# Designing a minibinder against a DUF2797 protein

The target is a DUF2797 domain-containing protein from Halobacteriales.

Target sequence: MDCYQEHAVYLAAFAPATFKVGVTRLERLDARWREQGADRAAHLHSVSNGRLAREIEAEIAADVGDSVRVPTKVEGLARPVDDDAWRSLLAAFDPVRTADLDYGLDLDARPVADTLAAGSVRGLKGRVLVLERAATTYAVDLRDLVGYEVTTGRSERDLQSSLGAFS

Starting minibinder: GIKIKDWKVKSWLEMKYDPKLKELRLYLYVPKSEDKEDAKDETEQLKDTLKLENPDYDVTVEFLEKKDEYVAILILKRKQ

Predicted structure:
């Protein structure tokens, strides 16, 4: 049944200059961009057939790629998008529309990609949760979360022991 | 461009794994000075992301209003 619904072929950009092509149901396009944690996105095509959409995706993916790994996304969290590279990619297409996504993180430095059991929440970008503790930011992949050993010894809240973590 | 809703509330998150029950518990603490509906919205955003990214797990949420804070408890339990 999903193959008979309208589908969108899209490009997504992850700062500074990692790009991918994707396909999703048209009505889910904006939500998919948010779920991916994209910094920029472009709606390339609407097609009435999911199989056709995936064929178009596969053709574009030969040059662009169709997935971006979370460590790559984390590496770019504190970096601006290379808009010249993005515009150069878009020049090969005639997008229906483009979008800039802003997650409100405004990070000064790349977060530590590590497991953190506790911290002040800075925000959520795609599946990456950003926490802050003792002036360091941490990037936690919410998919990897259940595979971590997250509790040993004393409570993290007890170790923080102050409202300063909220200020 | 599209503006994603910022994480609007001051909050503290704590994660605890129970190896006996094989459950991961996330506790989100939000001071009462923050808007209750914003706290619920951020809890829902976190729940939705956890569900999407952990399809082998059931994710349940309890939202508690205490004297000085809201506490959201998100529990990930492996599907039977």
């Amino acid at each position: 049944m999903d193959c008979y619904q309208e589908h969108a072929v899209y490009l997504a950009a992850f700062a500074p200059a990692t790009f991918k092509v994707g396909v999703t149901r048209l009505e889910r396009l904006d939500a998919r961009w948010r779920e991916q944690g994209a910094d920029r996105a472009a709606h390339l095509h609407s097609v009435s057939n999911g199989r056709l959409a995936r064929e178009i995706e596969a053709e574009i993916a030969a040059d662009v790629g169709d997935s971006v790994r979370v460590p790559t996304k984390v590496e770019g969290l504190a970096r601006p998008v290379d808009d010249d590279a993005w515009r150069s990619l878009l020049a090969a297409f005639d997008p229906v529309r483009t979008a800039d996504l802003d997650y409100g993180l405004d990070l000064d430095a790349r977060p530590v990609a590590d497991t953190l059991a506790a911290g002040s929440v800075r925000g959520l970008k795609g599946r990456v949760l950003v926490l802050e503790r003792a002036a360091t930011t941490y990037a936690v992949d919410l998919r990897d979360l259940v595979g971590y050993e997250v509790t040993t010894g004393r409570s993290e809240r007890d170790l923080q022991s102050s409202l300063g973590a909220f200020s | 461009g599209i503006k994603i809703k910022d994480w609007k509330v001051k909050s503290w998150l704590e994660m605890k794994y129970d190896p006996k029950l094989k459950e991961l518990r996330l506790y989100l603490y939000v001071p009462k000075s923050e808007d209750k509906e914003d706290a619920k919205d951020e809890t829902e955003q976190l729940k939705d992301t956890l569900k999407l990214e952990n399809p082998d797990y059931d994710v349940t949420v309890e939202f508690l209003e205490k004297k000085d804070e809201y506490v959201a408890i998100l529990i990930l339990k492996r599907k039977q």

However plausible they look, the structures and binding effects below are computed, not measured.

## 1. L46->V and E53->L

The starting design is the first template. Its helix residue L46 grazes target L142, while E53 lies against target R127 and R143, forming a salt bridge with R127. What do L46->V and E53->L do?

Predicted binding is much weaker. V46 only brushes target L124, and L53 touches both arginines and L142 but cannot pair charges. The missing salt bridge may contribute.

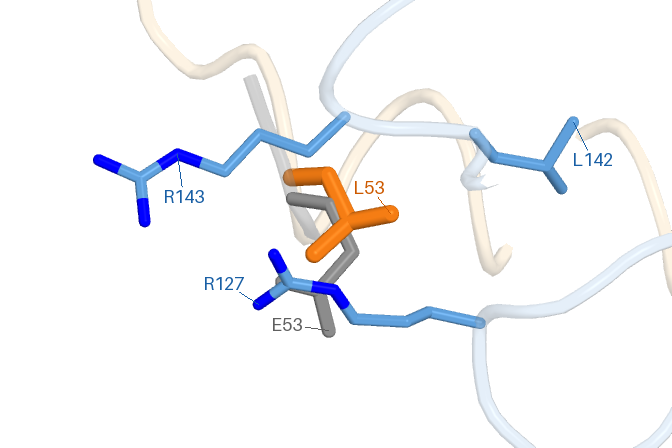
E53->L near target R127, L142 and R143, with the old side chain gray, the new one orange and target residues blue. Dashes in these pictures mark polar contacts in a single prediction; the text goes by what most predictions agree on, which may be fewer bonds.

## 2. D6->K and E14->L

Binder loop residue D6 skims target D102, Y103 and G104. Strand residue E14 touches target A118 and hydrogen-bonds to S155 and the R157 backbone. How does a mutant with D6->K and E14->L fare?

Computed binding goes up, and this becomes the template. K6 settles against the same residues and forms a salt bridge with D102, which binder K3 gives up. L14 trades polar bonds for contact with target L163. Either charge matching or hydrophobic burial could explain the gain.

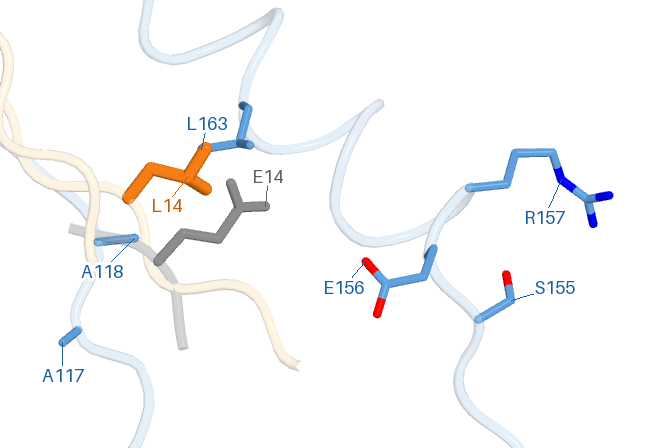
E14->L with target A118, S155, R157 and L163.

## 3. K6->E and W12->E

Binder K6 pairs with target D102, and strand residue W12 rests on target G119, S120 and F166. What follows from K6->E and W12->E?

The mutant ranks worse. E6 barely reaches target Y103 and G104, and E12 hydrogen-bonds to S120 but leaves F166. The new bonds probably cannot repay the lost salt bridge and aromatic contact.

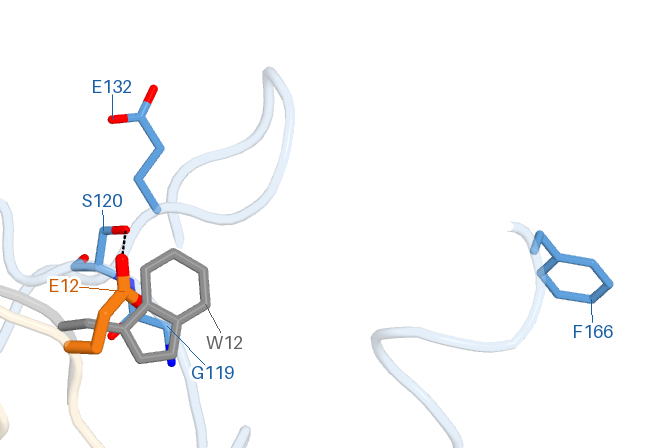
W12->E with target G119, S120 and F166.

## 4. I2->M and L50->R

In the binder's first strand, I2 contacts target D30, W33, A99 and L101. In its helix, L50 meets target L142. How do I2->M and L50->R affect the complex?

They are computed to be strongly unfavorable, and no reliable binding arrangement emerges. One possible cause is placing a charge against L142, close to the target's own arginines.

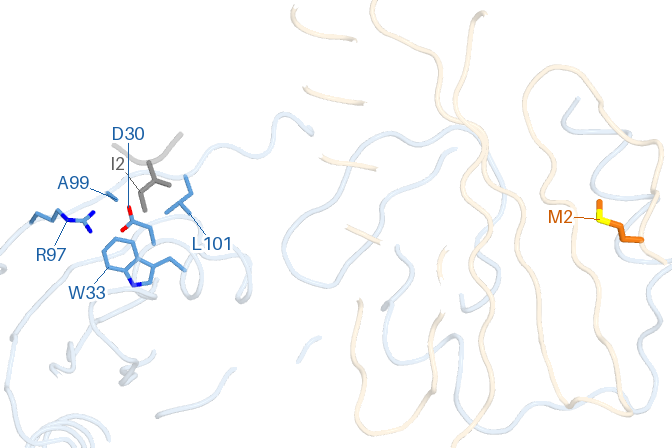
I2->M overlaid on the template's pose, near target D30, W33, A99 and L101.

## 5. S11->N and K16->H

Binder strand residue S11 pairs its backbone with target V121, while K16 hardly reaches target E156. What happens with S11->N and K16->H?

This is a far poorer predicted binder, with no dependable placement on the target. Asparagine generally suits strands poorly and might disturb the pairing, but the contacts do not establish a cause.

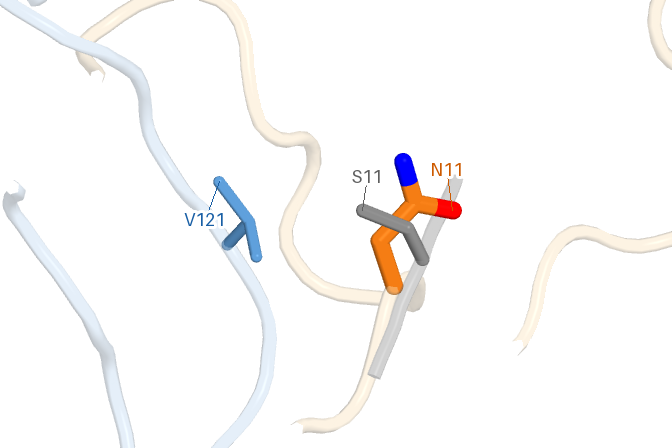
S11->N overlaid on the template's pose, beside target V121.

## 6. I2->A and L46->Y

Binder I2 sits by target W33, A99 and L101, and L46 now rests on target L142. Where do I2->A and L46->Y lead?

Computed binding drops sharply, leaving the complex uncertain. Alanine offers less hydrophobic surface, while tyrosine may crowd the helix face.

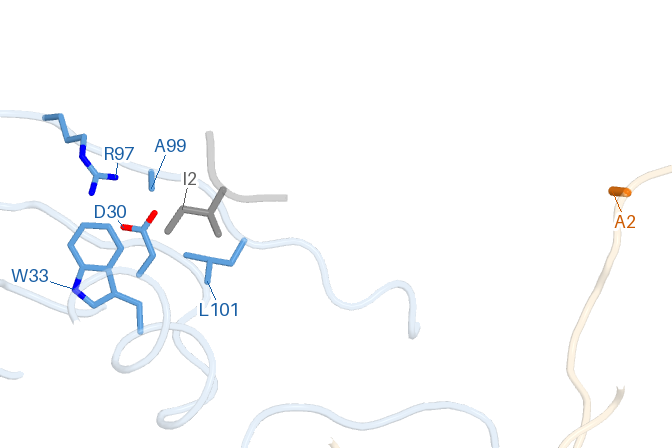
I2->A overlaid on the template's pose, near target D30, W33, A99 and L101.

## 7. K6->D and L26->V

Binder K6 has its salt bridge to target D102, and strand residue L26 touches target L145. What is the effect of K6->D with L26->V?

The mutant ranks far worse. D6 stays against target Y103 and G104 without the bridge, and V26 has no lasting target contact. Binder L14 also leaves target L163. The shorter valine may open a gap, adding to the charge mismatch.

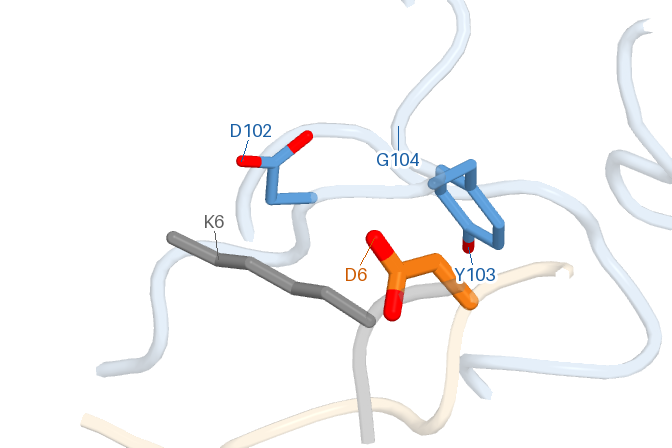
K6->D with target D102, Y103 and G104.

## 8. K6->D and W12->R

Binder K6 lies along target D102 to G104, and W12 against target G119, S120 and F166. How does K6->D play out alongside W12->R?

Predicted binding is far weaker, and the binder cannot be placed with confidence. As in mutant 3, an acid at position 6 accompanies loss of the tryptophan, so their effects remain entangled.

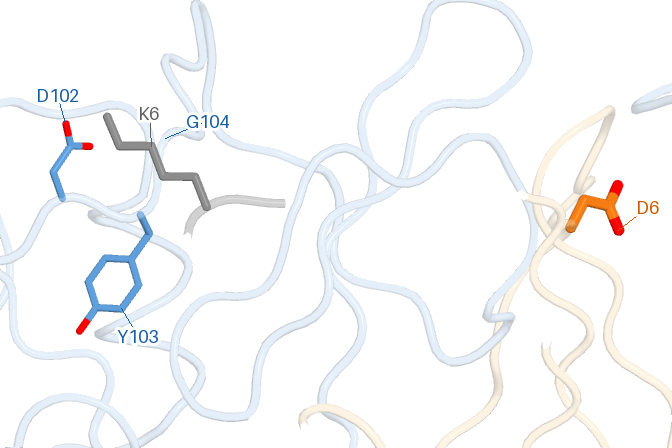
K6->D overlaid on the template's pose, near target D102, Y103 and G104.

## 9. M15->V and Y57->L

Binder strand residue M15 contacts target L116, A117 and L145, pairing its backbone with A117. Y57, in another strand, touches target V146 and hydrogen-bonds to E149. What comes of M15->V and Y57->L?

The pair is computed to be unfavorable. V15 keeps its hold on A117 but misses L116 and L145. L57 keeps V146 but has no hydroxyl for E149. Both replacements seem to lack the necessary reach.

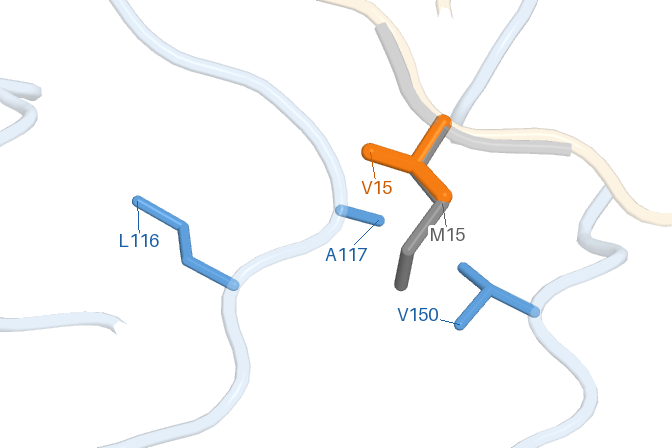
M15->V near target L116 and A117, with the old binder overlaid on the new pose.

## 10. K3->Y and K5->Y

Neither K3, in the binder's first strand, nor K5, in the following loop, holds a steady target contact. What do K3->Y and K5->Y bring?

Predicted binding is stronger, so this mutant becomes the template. Y3 lies on target D30, A99 and L101 and hydrogen-bonds to D30 and R97. Y5 lies on target R34, L101 and Y103. Binder positions 1, 3 and 5 now pair backbones with target T98, D100 and D102, while I2 leaves its old site. The rings probably anchor a shifted strand that extends the target's sheet.

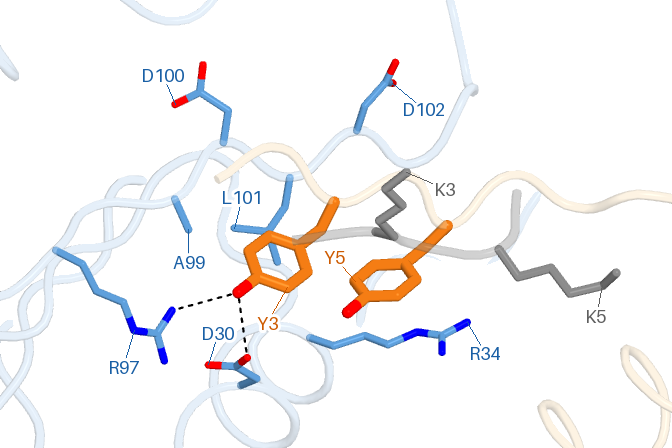
K3->Y and K5->Y with target D30, R34, R97, L101 and D102.

## 11. M15->F and L76->F

Binder M15 nestles among target L116, A117, L145 and Y148, while strand residue L76 has no persistent target partner. How does the design respond to M15->F and L76->F?

It ranks much worse, without a trustworthy pose. A rigid ring may not fit where flexible methionine does, or F76 may disturb the binder's own packing.

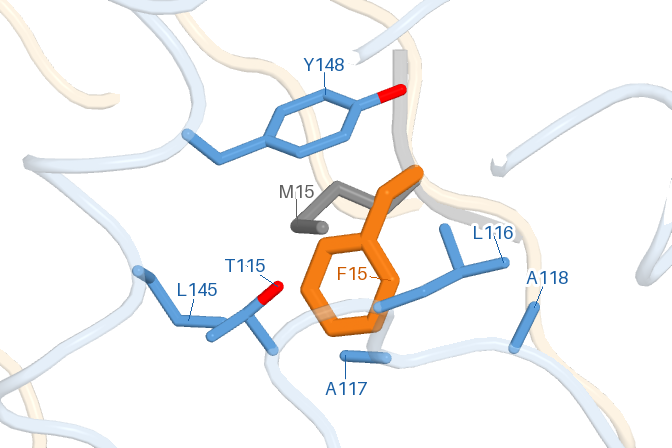
M15->F overlaid on the template's pose, among target L116, A117, L145 and Y148.

## 12. G1->S and Y3->F

Binder G1 pairs its backbone with target T98 and D100, and Y3 hydrogen-bonds to target D30 and R97. What do G1->S and Y3->F do?

Predicted binding is about the same, and the template stays. S1 keeps the pairing and adds contact with target A99. F3 loses the side-chain hydrogen bonds but retains the packing and backbone bonds. The ring seems to matter more than its hydroxyl, unless serine compensates.

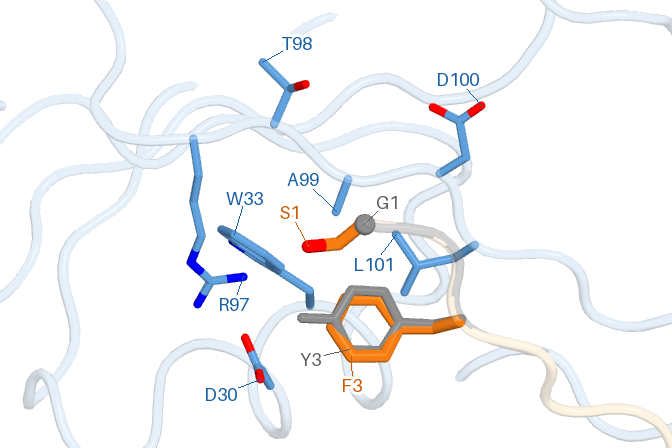
Y3->F and G1->S with target D30, R97, T98, A99 and D100.

## 13. L28->I and E53->K

Binder strand residue L28 just brushes target V121, and E53 pairs with target R127 next to R143. What results from L28->I and E53->K?

Computed binding falls steeply. I28 makes no steady contact, and K53 touches only R127. A positive charge facing arginines is a likely liability.

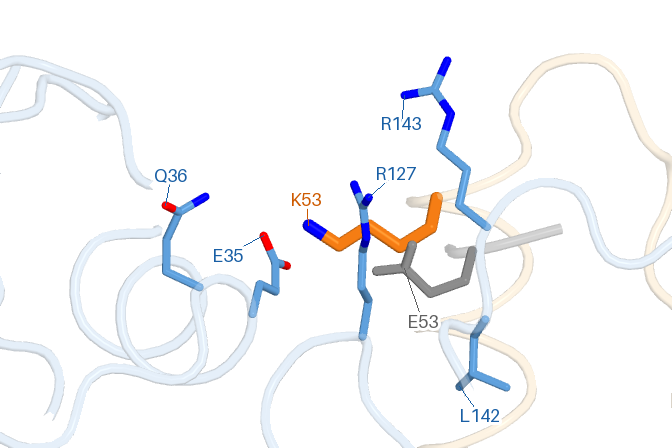
E53->K with target R127, L142 and R143.

## 14. L50->H and Y57->R

Binder L50 covers target L142, and Y57 rests on target V146 and E149, hydrogen-bonding to the latter. How do L50->H and Y57->R turn out?

The mutant is a much poorer predicted binder, with no convincing pose. Arginine could in principle pair with E149, but both changes put more polar groups against hydrophobic target residues, which may be costly.

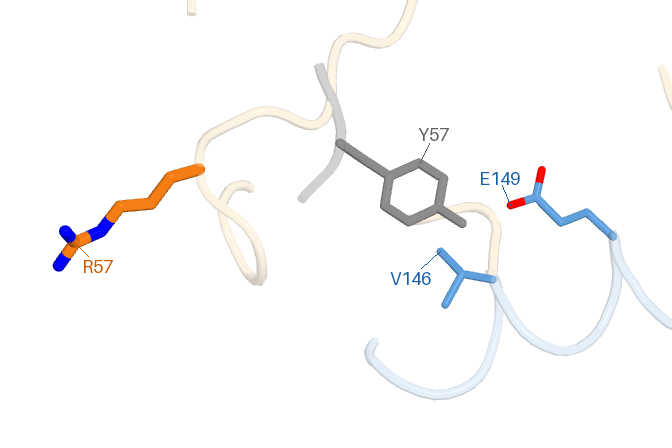
Y57->R overlaid on the template's pose, beside target V146 and E149.

## 15. G1->Y and L28->M

Binder G1 bonds to the backbone of target T98 and D100, and L28 grazes target V121. What about G1->Y with L28->M?

The combination is computed to be highly unfavorable. Y1 touches target R97 and A99 but loses the T98 bond, and M28 finds no steady partner. Since serine preserved that bond, bulk may fray the strand's end. Position 28 might also matter for the binder's fold.

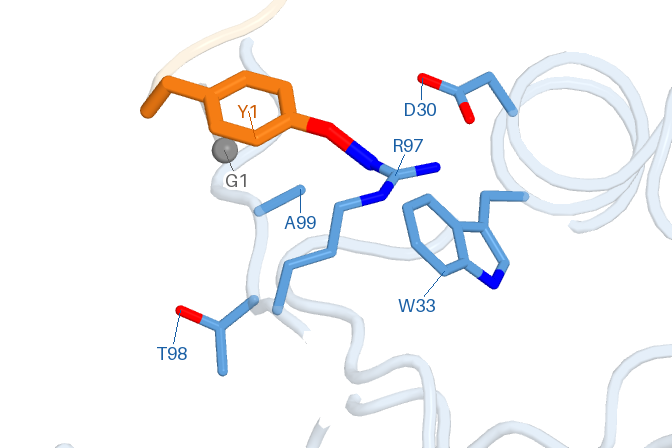
G1->Y with target R97, T98 and A99.

## 16. Y17->M and T49->M

Binder strand residue Y17 leans on target E149, and helix residue T49 on target R127 and L142. Where do Y17->M and T49->M leave the design?

Predicted binding is much weaker, and the binder's position is unresolved. The contacts offer no clear explanation.

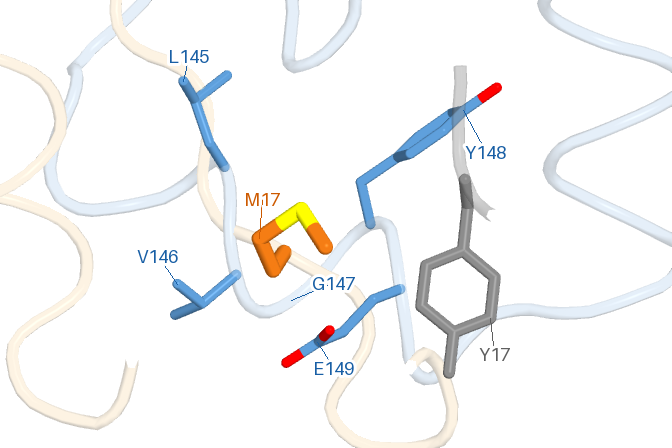
Y17->M overlaid on the template's pose, near target Y148 and E149.

## 17. L46->W and E53->F

Binder L46 lightly touches target L124 and L142, while E53 forms its salt bridge with target R127. What happens with L46->W and E53->F?

The mutant ranks far worse. W46 reaches target V121 and L129, and F53 lies on G126, R127 and L142, with a backbone hydrogen bond to R143. The salt bridge is gone, however, and binder Y3 loses target D30. The large rings may shift the binder as well as removing a useful charge.

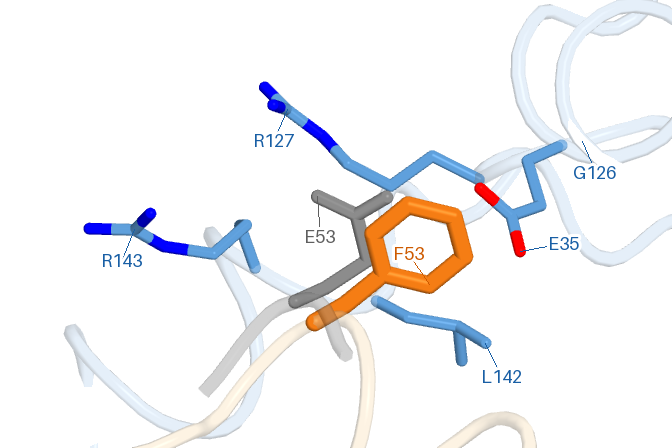
E53->F with target G126, R127, L142 and R143.

## What the target wants

The best design is mutant 10, which carries D6->K, E14->L, K3->Y and K5->Y and ranks far better than the start.

Final sequence: GIYIYKWKVKSWLLMKYDPKLKELRLYLYVPKSEDKEDAKDETEQLKDTLKLENPDYDVTVEFLEKKDEYVAILILKRKQ

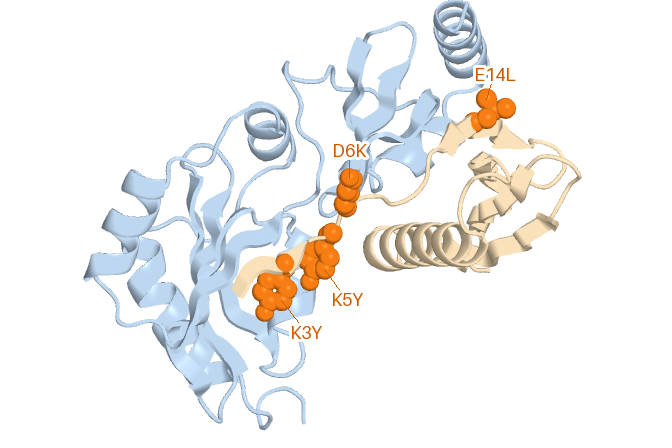
The final complex, with the target pale blue, the binder pale orange and side chains that differ from the start as orange spheres.

Because the changes come in pairs, individual preferences are inferences. The predictions favor backbone pairing along two target stretches, T98 to D102 and G119 to V121. On the first, they favor a small residue at binder position 1 and aromatic rings at 3 and 5, flanking target L101. Lysine is preferred to an acid at 6, although its salt bridge is absent from the final model.

Around the second stretch, they favor hydrophobic binder side chains: W12 on target F166, L14 on L163, and flexible M15 by L116, L145 and Y148. Elsewhere, they favor binder L50 on target L142, acidic E53 beside R127 and R143, and Y57 across V146 and E149.

The predictions argue against charged residues at binder position 12, polar ones at 50, removing the acid at 53, and replacing L46 with valine or a large ring. Extra contacts do not appear to help when they cost a backbone bond or a matched charge.